# Reshaping a nanobody against a bacterial response regulator

The target is a bacterial response regulator receiver protein.

Target sequence: MPKFPLKRVMYIEDEPDIRSIVQIALEKIGGLTVTTCGSGRETIGLALDFNPDLILLDVMMPDMDGFAVLQAIRSLPQLVNVPVVFVTAKTQSHEIDQYKEEGISDIITKPFDPVALPKIINDIWEKIYE

Starting nanobody, numbered sequentially along the chain: QVQLQESGGGLVQAGGSLRLSCAASGRTSSILSTGWFRQAPGTEREFVAAIIWSDGTTYYADSVKGRFTISIDKAKNTVYLQMNSLKPEDTAVYYCAAAARVGRRYYATYWGQGTQVTVSS

Computed backbone of the complex, before any changes:
Amino acid sequence: MPKFPLKRVMYIEDEPDIRSIVQIALEKIGGLTVTTCGSGRETIGLALDFNPDLILLDVMMPDMDGFAVLQAIRSLPQLVNVPVVFVTAKTQSHEIDQYKEEGISDIITKPFDPVALPKIINDIWEKIYE
Amino acid sequence: QVQLQESGGGLVQAGGSLRLSCAASGRTSSILSTGWFRQAPGTEREFVAAIIWSDGTTYYADSVKGRFTISIDKAKNTVYLQMNSLKPEDTAVYYCAAAARVGRRYYATYWGQGTQVTVSS
């Protein structure tokens, strides 16, 4: 796949305050085009309309099964090749290894500095395509 | 190992209708979904509609909602796109694509070769 700059980021997160802070940081500091989603049910429809380059998926949502969301993304031709990065508070190595076995591109651990997040995801993006 | 064959394209007057077919062969039990995409000259390929094979759930681009209907005949492994109230802006090569599970964690996309739809004013 040819390398191209990251532009379109979708962030799936059920906490509205976190969604707002991350959207502002990615847009204003990162210069990215961003959409956010608080619902697993709405994720697929929004992703198809938005056509993301990268999806950030918070797997620590009590009301939303992050692995089921991942499987739904993978089941559609437009979305199957879109890199998915898990966002998680889990830091134990066996939990991280289990997540990587699900075929995701990388993991971001919470807590993170929203100001630093644009650089973090751009570094991940460059690693995927190197 | 999935092969897709589109049919049903052609020339139609604005306001008219066409029905596209996407027949799948090969390892069709591996197919999770089929989507329709279109590309006009000088533009990027865009999503039109998709259907999930297991439960029939459908998705549509906003530009086609209310005018296009995607459906599936599982016995024939064929997905259809009924296109009504066609506009010149719908002129494009239409491609079907299937997402398929090819391993425990591996997915592949298979594409047809496309069918031309031309809508004259």
């Amino acid at each position: 796949m040819p390398k191209f700059p990251l532009k379109r980021v979708m962030y799936i997160e059920d906490e509205p305050d976190i969604r707002s802070i991350v959207q502002i940081a990615l847009e204003k500091i990162g210069g990215l085009t961003v959409t956010t989603c608080g619902s697993g049910r709405e994720t697929i429809g929004l992703a198809l309309d938005f056509n993301p380059d990268l999806i950030l998926l918070d797997v620590m949502m009590p009301d939303m099964d992050g692995f089921a969301v991942l499987q739904a993304i993978r089941s559609l031709p437009q979305l199957v090749n879109v890199p998915v990065v898990f966002v998680t508070a889990k830091t134990q190595s066996h939990e991280i290894d289990q997540y990587k076995e699900e075929g995701i591109s990388d993991i971001i651990t919470k807590p993170f500095d929203p100001v630093a997040l644009p650089k973090i995801i751009n570094d991940i993006w460059e690693k995927i395509y190197e | 190992q999935v092969q897709l064959q589109e049919s049903g394209g052609g020339l139609v007057q604005a306001g008219g209708s066409l029905r596209l077919s996407c027949a799948a062969s090969g390892r069709t039990s591996s197919i999770l979904s089929t989507g329709w995409f279109r590309q006009a000259p000088g533009t990027e390929r865009e999503f039109v509609a998709a259907i999930i094979w297991s439960d029939g759930t459908t998705y549509y681009a906003d530009s086609v909602k209310g005018r296009f209907t995607i459906s599936i005949d599982k016995a024939k492994n064929t997905v259809y796109l009924q296109m009504n109230s066609l506009k010149p802006e719908d002129t494009a090569v239409y491609y079907c694509a299937a997402a398929a599970r090819v391993g425990r964690r591996y997915y592949a996309t298979y594409w047809g070769q496309g069918t031309q739809v031309t809508v004259s004013s």

All structures and outcomes here are computed predictions about the interface, not measurements.

## 1. What does G35R/R105S do?

The starting nanobody is our template. Its G35 grazes target P77, while R105 in CDR3 lies against target E101 and E102, hydrogen-bonding to the E101 backbone.

Prediction: The variant comes out behind, with no reliable pose. Arginine may crowd P77, or serine may be too short to reach the glutamates.

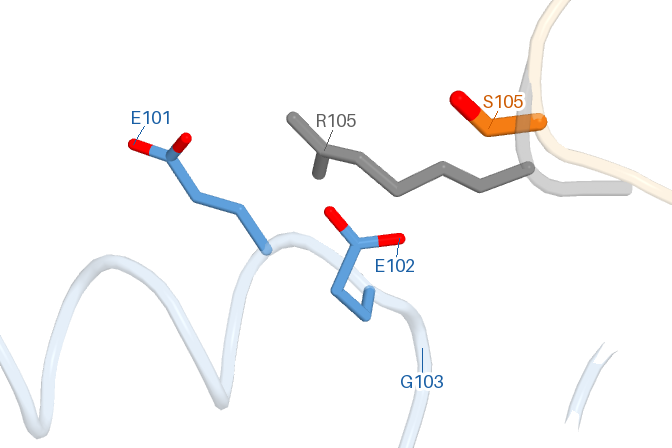
R105S overlaid on the template pose near target E101, E102 and G103, with the old side chain gray, the new one orange and target residues blue. In every panel, a dashed line is a polar contact in that particular model; some don't hold up in repeat predictions, and the text doesn't count them.

## 2. How does L32H/S33M/I52W/A97Y fare?

In CDR1, L32 touches target S75 and S33 hydrogen-bonds to its backbone. Binder I52 and A97 rest on target L76 and P77, respectively.

Prediction: Modelled affinity falls, and the binder has no dependable placement. Several larger side chains may overfill the space around this target loop.

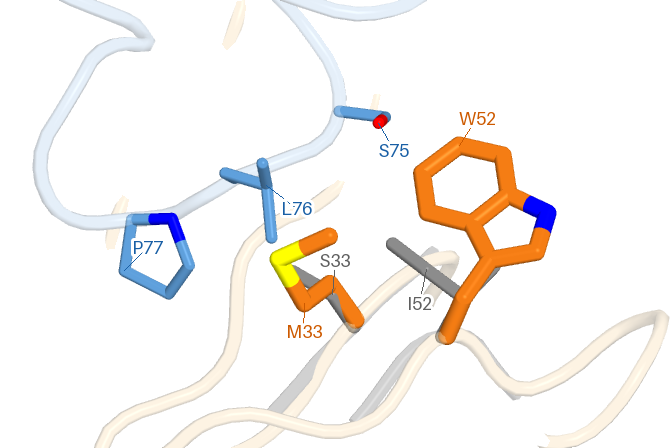
S33M and I52W overlaid on the template pose beside target S75, L76 and P77.

## 3. What happens with T109A?

T109, in CDR3, only brushes target P77, V80 and N81.

Prediction: This replacement is expected to boost binding greatly. Alanine packs against P77, although binder F47 loses target Q78 and R105 loses target E102. A smaller, nonpolar side chain probably lets the loop sit more snugly. This variant becomes the template.

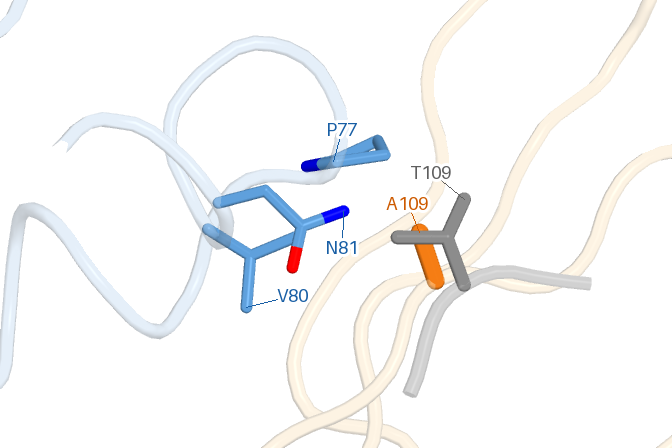
T109A beside target P77, V80 and N81.

## 4. How does the interface respond to G35R/Y107S?

Binder G35 lies at the edge of target P77, and Y107 leans on target R74 and V80.

Prediction: The modelled interface deteriorates sharply, leaving no trustworthy pose. Serine gives up the ring's packing surface, and arginine may again be too bulky at 35.

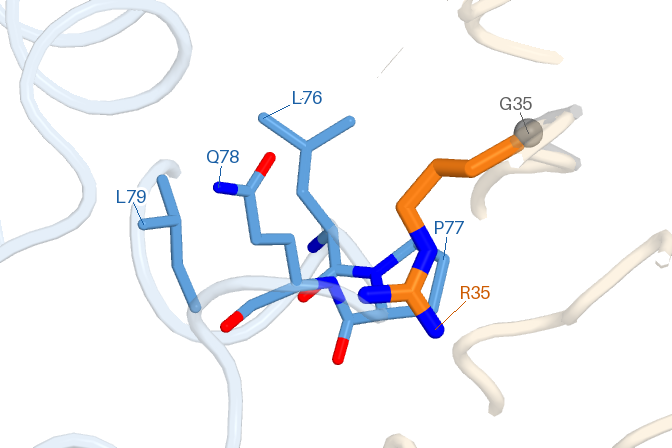
G35R overlaid on the template pose near target L76, P77, Q78 and L79.

## 5. What about G103S/Y107R?

Binder G103 has no lasting contact with the target, while Y107 covers target R74 and V80.

Prediction: Computed affinity rises. R107 still packs on R74 and adds hydrogen bonds to target S75 and to Q71, including its backbone. S103 stays clear, so arginine's long polar reach is the likelier cause, though an effect of serine on loop shape is possible. Both replacements enter the template.

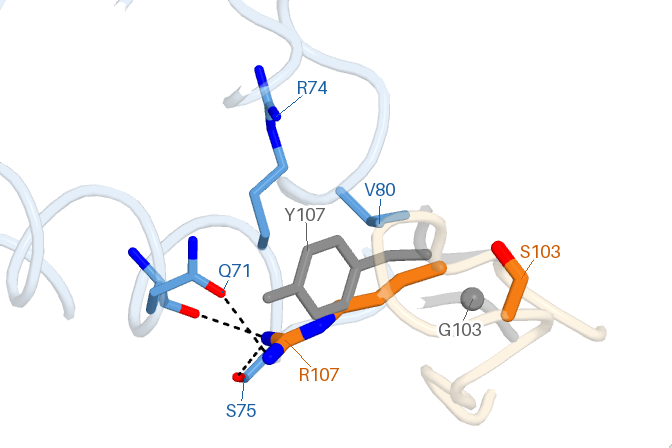
Y107R and G103S with target Q71, R74, S75 and V80.

## 6. Where does A50L/R105Y/Y106H/R107F lead?

A50, in CDR2, scarcely reaches target L76, and binder Y106 makes no steady contact. R105 hydrogen-bonds to the target's E101 backbone; R107 bonds to target Q71 and S75 and packs on R74.

Prediction: The variant comes out ahead. L50 nestles against target L48, L76 and P77, Y105 packs on and hydrogen-bonds to E102, and F107 lies on Q71 and R74. H106 makes no steady contact.

Elsewhere, binder R101 gains a hydrogen bond to Q71, Y59 reaches target G45 and A109 reaches V80. I52 leaves L76, and binder D62 no longer sits near the like-charged target D49. Fuller hydrophobic packing plausibly helps, but no single replacement can take the credit. All four join the template.

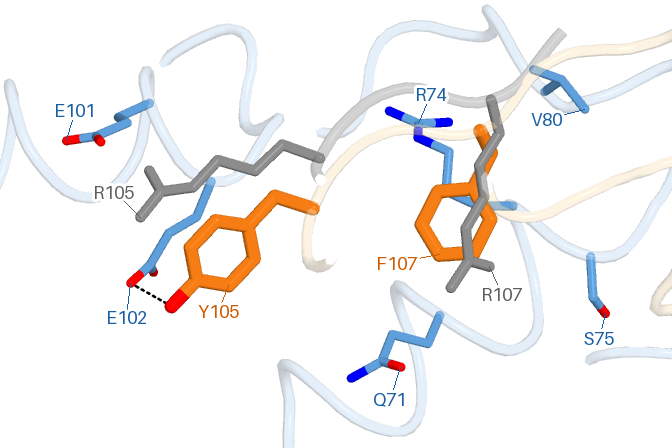
R107F and R105Y with target Q71, R74, S75, V80, E101 and E102.

## 7. What is the effect of A97M/A108Y?

Binder A97 sits against target P77, and A108 only skims target V80.

Prediction: Expected affinity falls steeply, and no convincing pose emerges. There may be too little room for larger side chains at one or both sites.

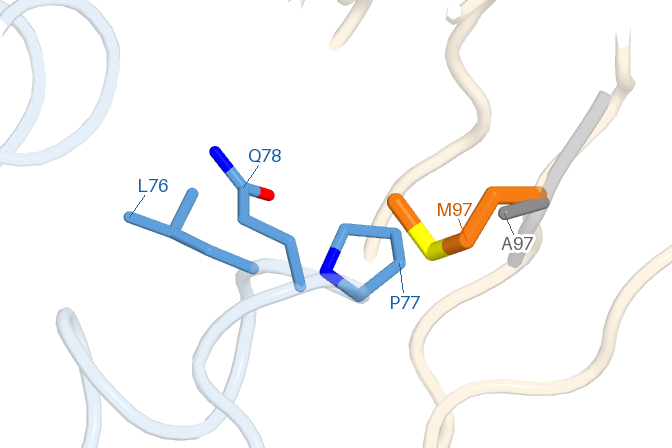
A97M overlaid on the template pose near target L76, P77 and Q78.

## 8. How does S33D/L50G/Y59H/Y105N compare?

Binder S33 hydrogen-bonds to the target's S75 backbone, and Y105 to its E102. L50 covers target L48, L76 and P77, while Y59 covers target I44, G45 and L48.

Prediction: The variant falls far behind in the modelling, without a reliable pose. Shrinking three packing side chains probably removes much of the contact surface.

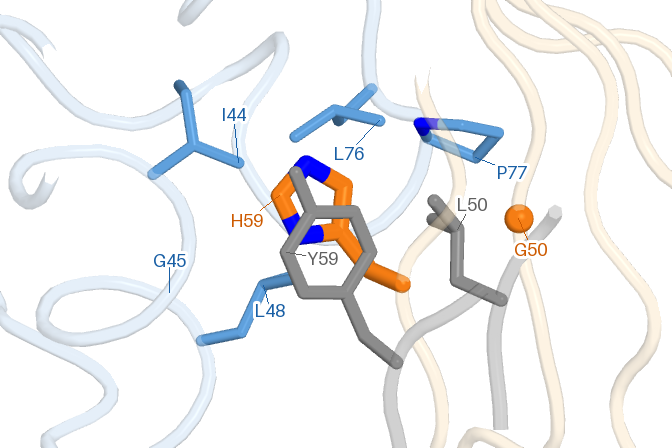
Y59H and L50G with target I44, G45, L48, L76 and P77.

## 9. What comes of R101H/Y105H?

Binder R101 hydrogen-bonds to target Q71, and Y105 both bonds to and packs on target E102.

Prediction: The pair is expected to diminish binding. H101 has no stable contact, and H105 keeps the hydrogen bond but loses the packing. Histidine seems too short to stand in fully for either residue.

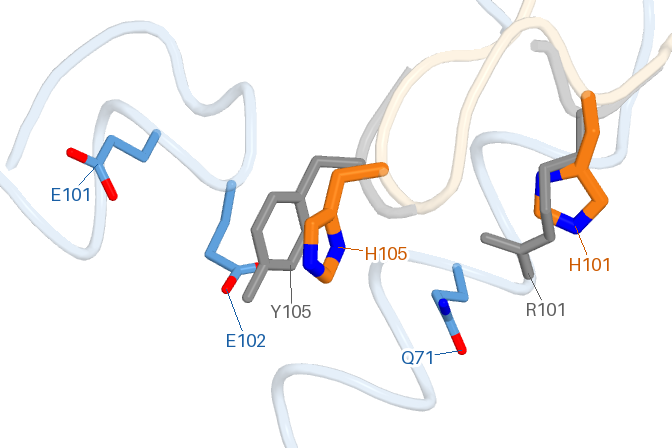
Y105H and R101H with target Q71, E101 and E102.

## 10. What does L50E/Y59V/A99L/A109S change?

Binder L50 and Y59 flank target L48. A99 lies along target S75, L76 and P77, and A109 touches P77 and V80.

Prediction: The computed interface deteriorates badly, and its pose is uncertain. Placing a charged glutamate among leucines is likely costly, though any of the other replacements could contribute.

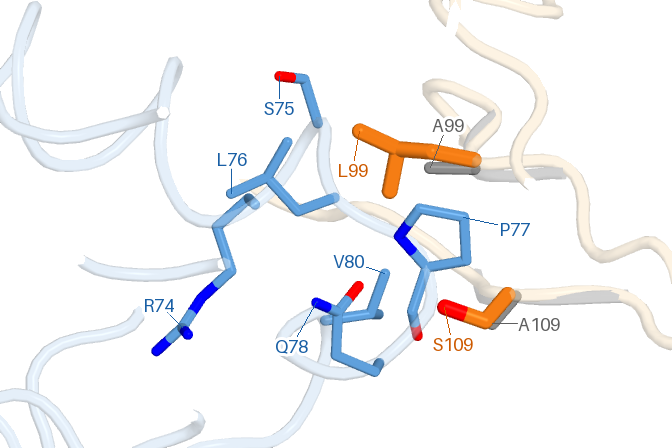
A99L and A109S overlaid on the template pose near target R74, S75, L76, P77, Q78 and V80.

## 11. How does Y59W/Y105N turn out?

Binder Y59 rests on the target helix at I44, G45 and L48, while Y105 engages target E102.

Prediction: Modelled affinity drops heavily, with no dependable pose. Tryptophan may fit the helix poorly, or asparagine may miss the packing that tyrosine supplies.

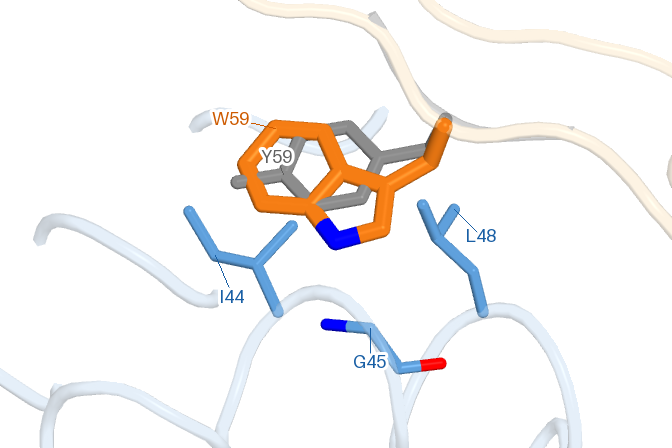
Y59W overlaid on the template pose beside target I44, G45 and L48.

## 12. What happens with A109T?

This restores the starting residue where binder A109 packs against target P77 and V80.

Prediction: The reversal is expected to diminish binding greatly. Threonine still touches P77 and even hydrogen-bonds to its backbone, but the V80 contact and binder R101's bond to target Q71 disappear. Together with variant 3, this suggests a close fit matters more here than an extra hydrogen bond.

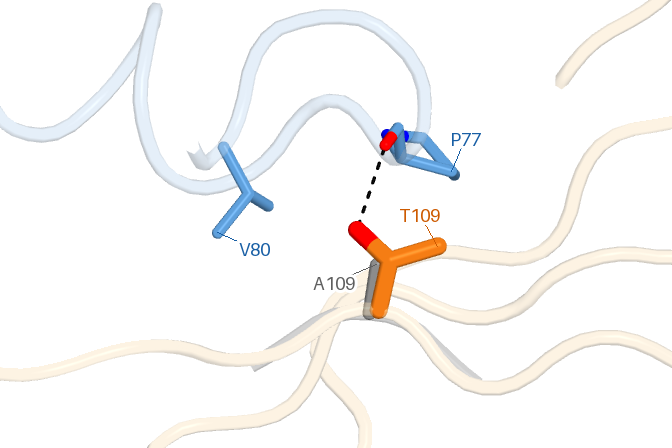
A109T beside target P77 and V80.

## 13. What follows from L50T/A99V/F107W/A108Y?

Binder L50 spans target L48, L76 and P77, and A99 lines S75 through P77. F107 rests on target Q71 and R74, while A108 grazes V80.

Prediction: The variant comes out far behind, and its pose shifts. T50 retains only L76, V99 adds V80, W107 trades Q71 for target V80 and G103, and Y108 finds no steady partner.

Binder F47 and S33 gain packing, but L32 loses target S75 and Y59 loses target G45 and L48. The added CDR3 bulk may push the binder into a poorer fit.

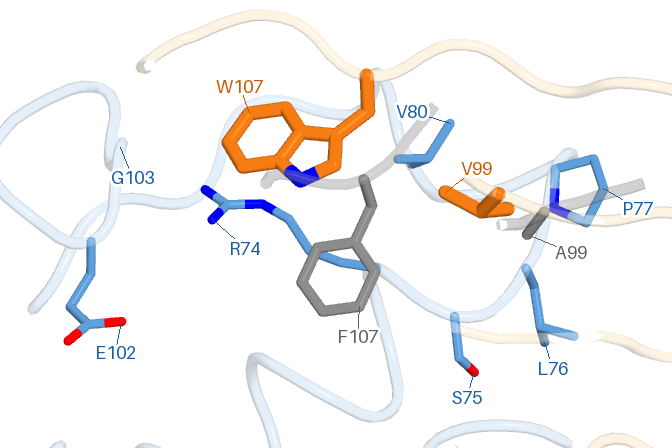
A99V and F107W with target R74, S75, L76, P77, V80, E102 and G103.

## 14. How does S33E/Y59K fare?

Binder S33 hydrogen-bonds to the target's S75 backbone, and Y59 packs on target I44, G45 and L48.

Prediction: Computed affinity falls sharply, and the binder cannot be placed reliably. Lysine is probably a poor match for that nonpolar patch, and glutamate may disrupt the backbone bond.

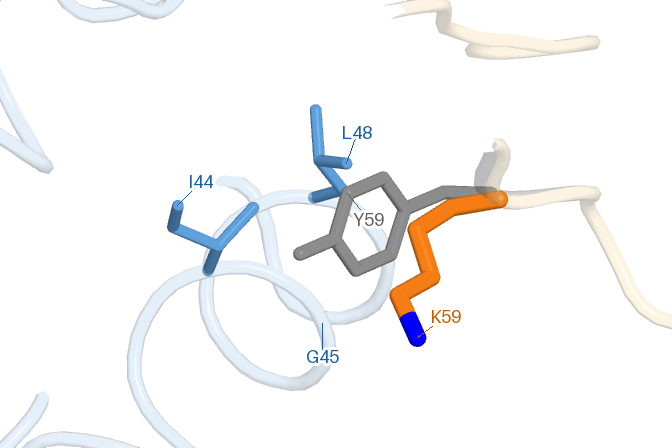
Y59K overlaid on the template pose beside target I44, G45 and L48.

## 15. What about L50F/A97W/R101Y/F107Y?

Binder L50 and A97 both touch target P77. R101 hydrogen-bonds to target Q71, and F107 packs on Q71 and R74.

Prediction: The modelled interface deteriorates severely, with no credible pose. Crowding near P77 is a plausible cause, since every variant that enlarges A97 fares poorly, though none changes it alone.

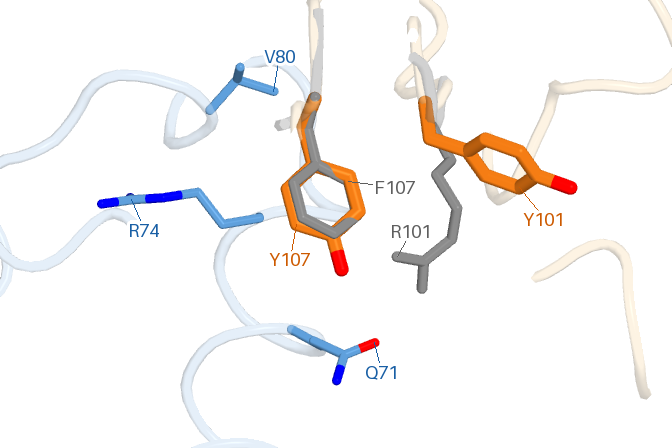
F107Y and R101Y overlaid on the template pose near target Q71, R74 and V80.

## 16. What does L32P/Y105F do?

Binder L32 contacts target S75, and Y105 packs on and hydrogen-bonds to target E102.

Prediction: The pair is expected to diminish binding markedly, and the pose is unresolved. Phenylalanine lacks tyrosine's hydrogen-bonding hydroxyl, while proline may distort CDR1.

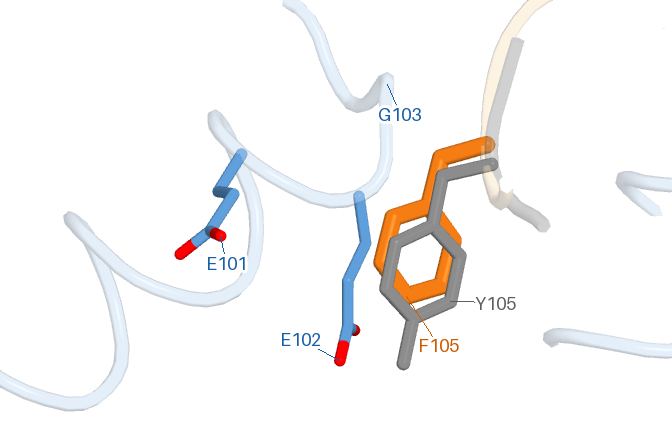
Y105F overlaid on the template pose near target E101, E102 and G103.

## What does this target want from a binder?

The best design is variant 6, carrying A50L/G103S/R105Y/Y106H/Y107F/T109A. It comes out far ahead of the start in the prediction, with a confidently modelled interface.

Final sequence: QVQLQESGGGLVQAGGSLRLSCAASGRTSSILSTGWFRQAPGTEREFVALIIWSDGTTYYADSVKGRFTISIDKAKNTVYLQMNSLKPEDTAVYYCAAAARVSRYHFAAYWGQGTQVTVSS

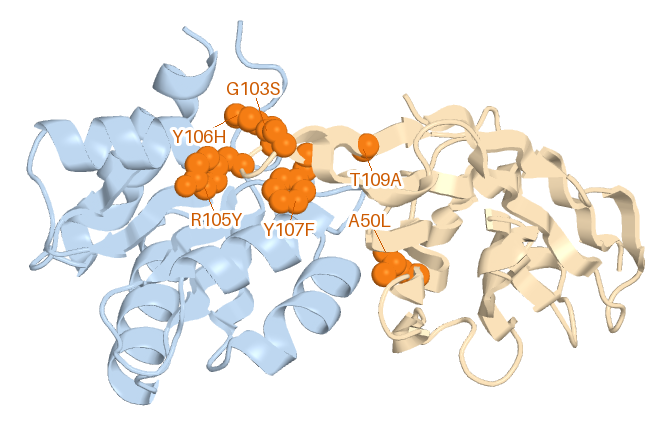
The final complex, with the target pale blue, the binder pale orange and side chains that differ from the start shown as orange spheres.

The predictions favor close nonpolar packing around target L76, P77 and V80. The clearest preference is alanine over threonine at binder 109, the only position changed alone. Alanines at binder 97 and 99 also suit this loop, while L50 bridges it to target L48. Binder Y59 covers the I44–L48 helix, and framework residues F47, F37 and W111 add packing on target L48 and Q78.

Around that core, the favored design hydrogen-bonds through binder S33 to the target's S75 backbone, R101 to Q71 and Y105 to E102. Binder L32 packs on S75, and position 107 needs enough side chain to reach target R74, as phenylalanine and arginine both do.

The predictions discourage bulk at binder 35, 97, 99 and 108, charge at 33, 50 and 59, and swapping out Y59 or Y105. These cautions come from combined replacements, so each is tentative.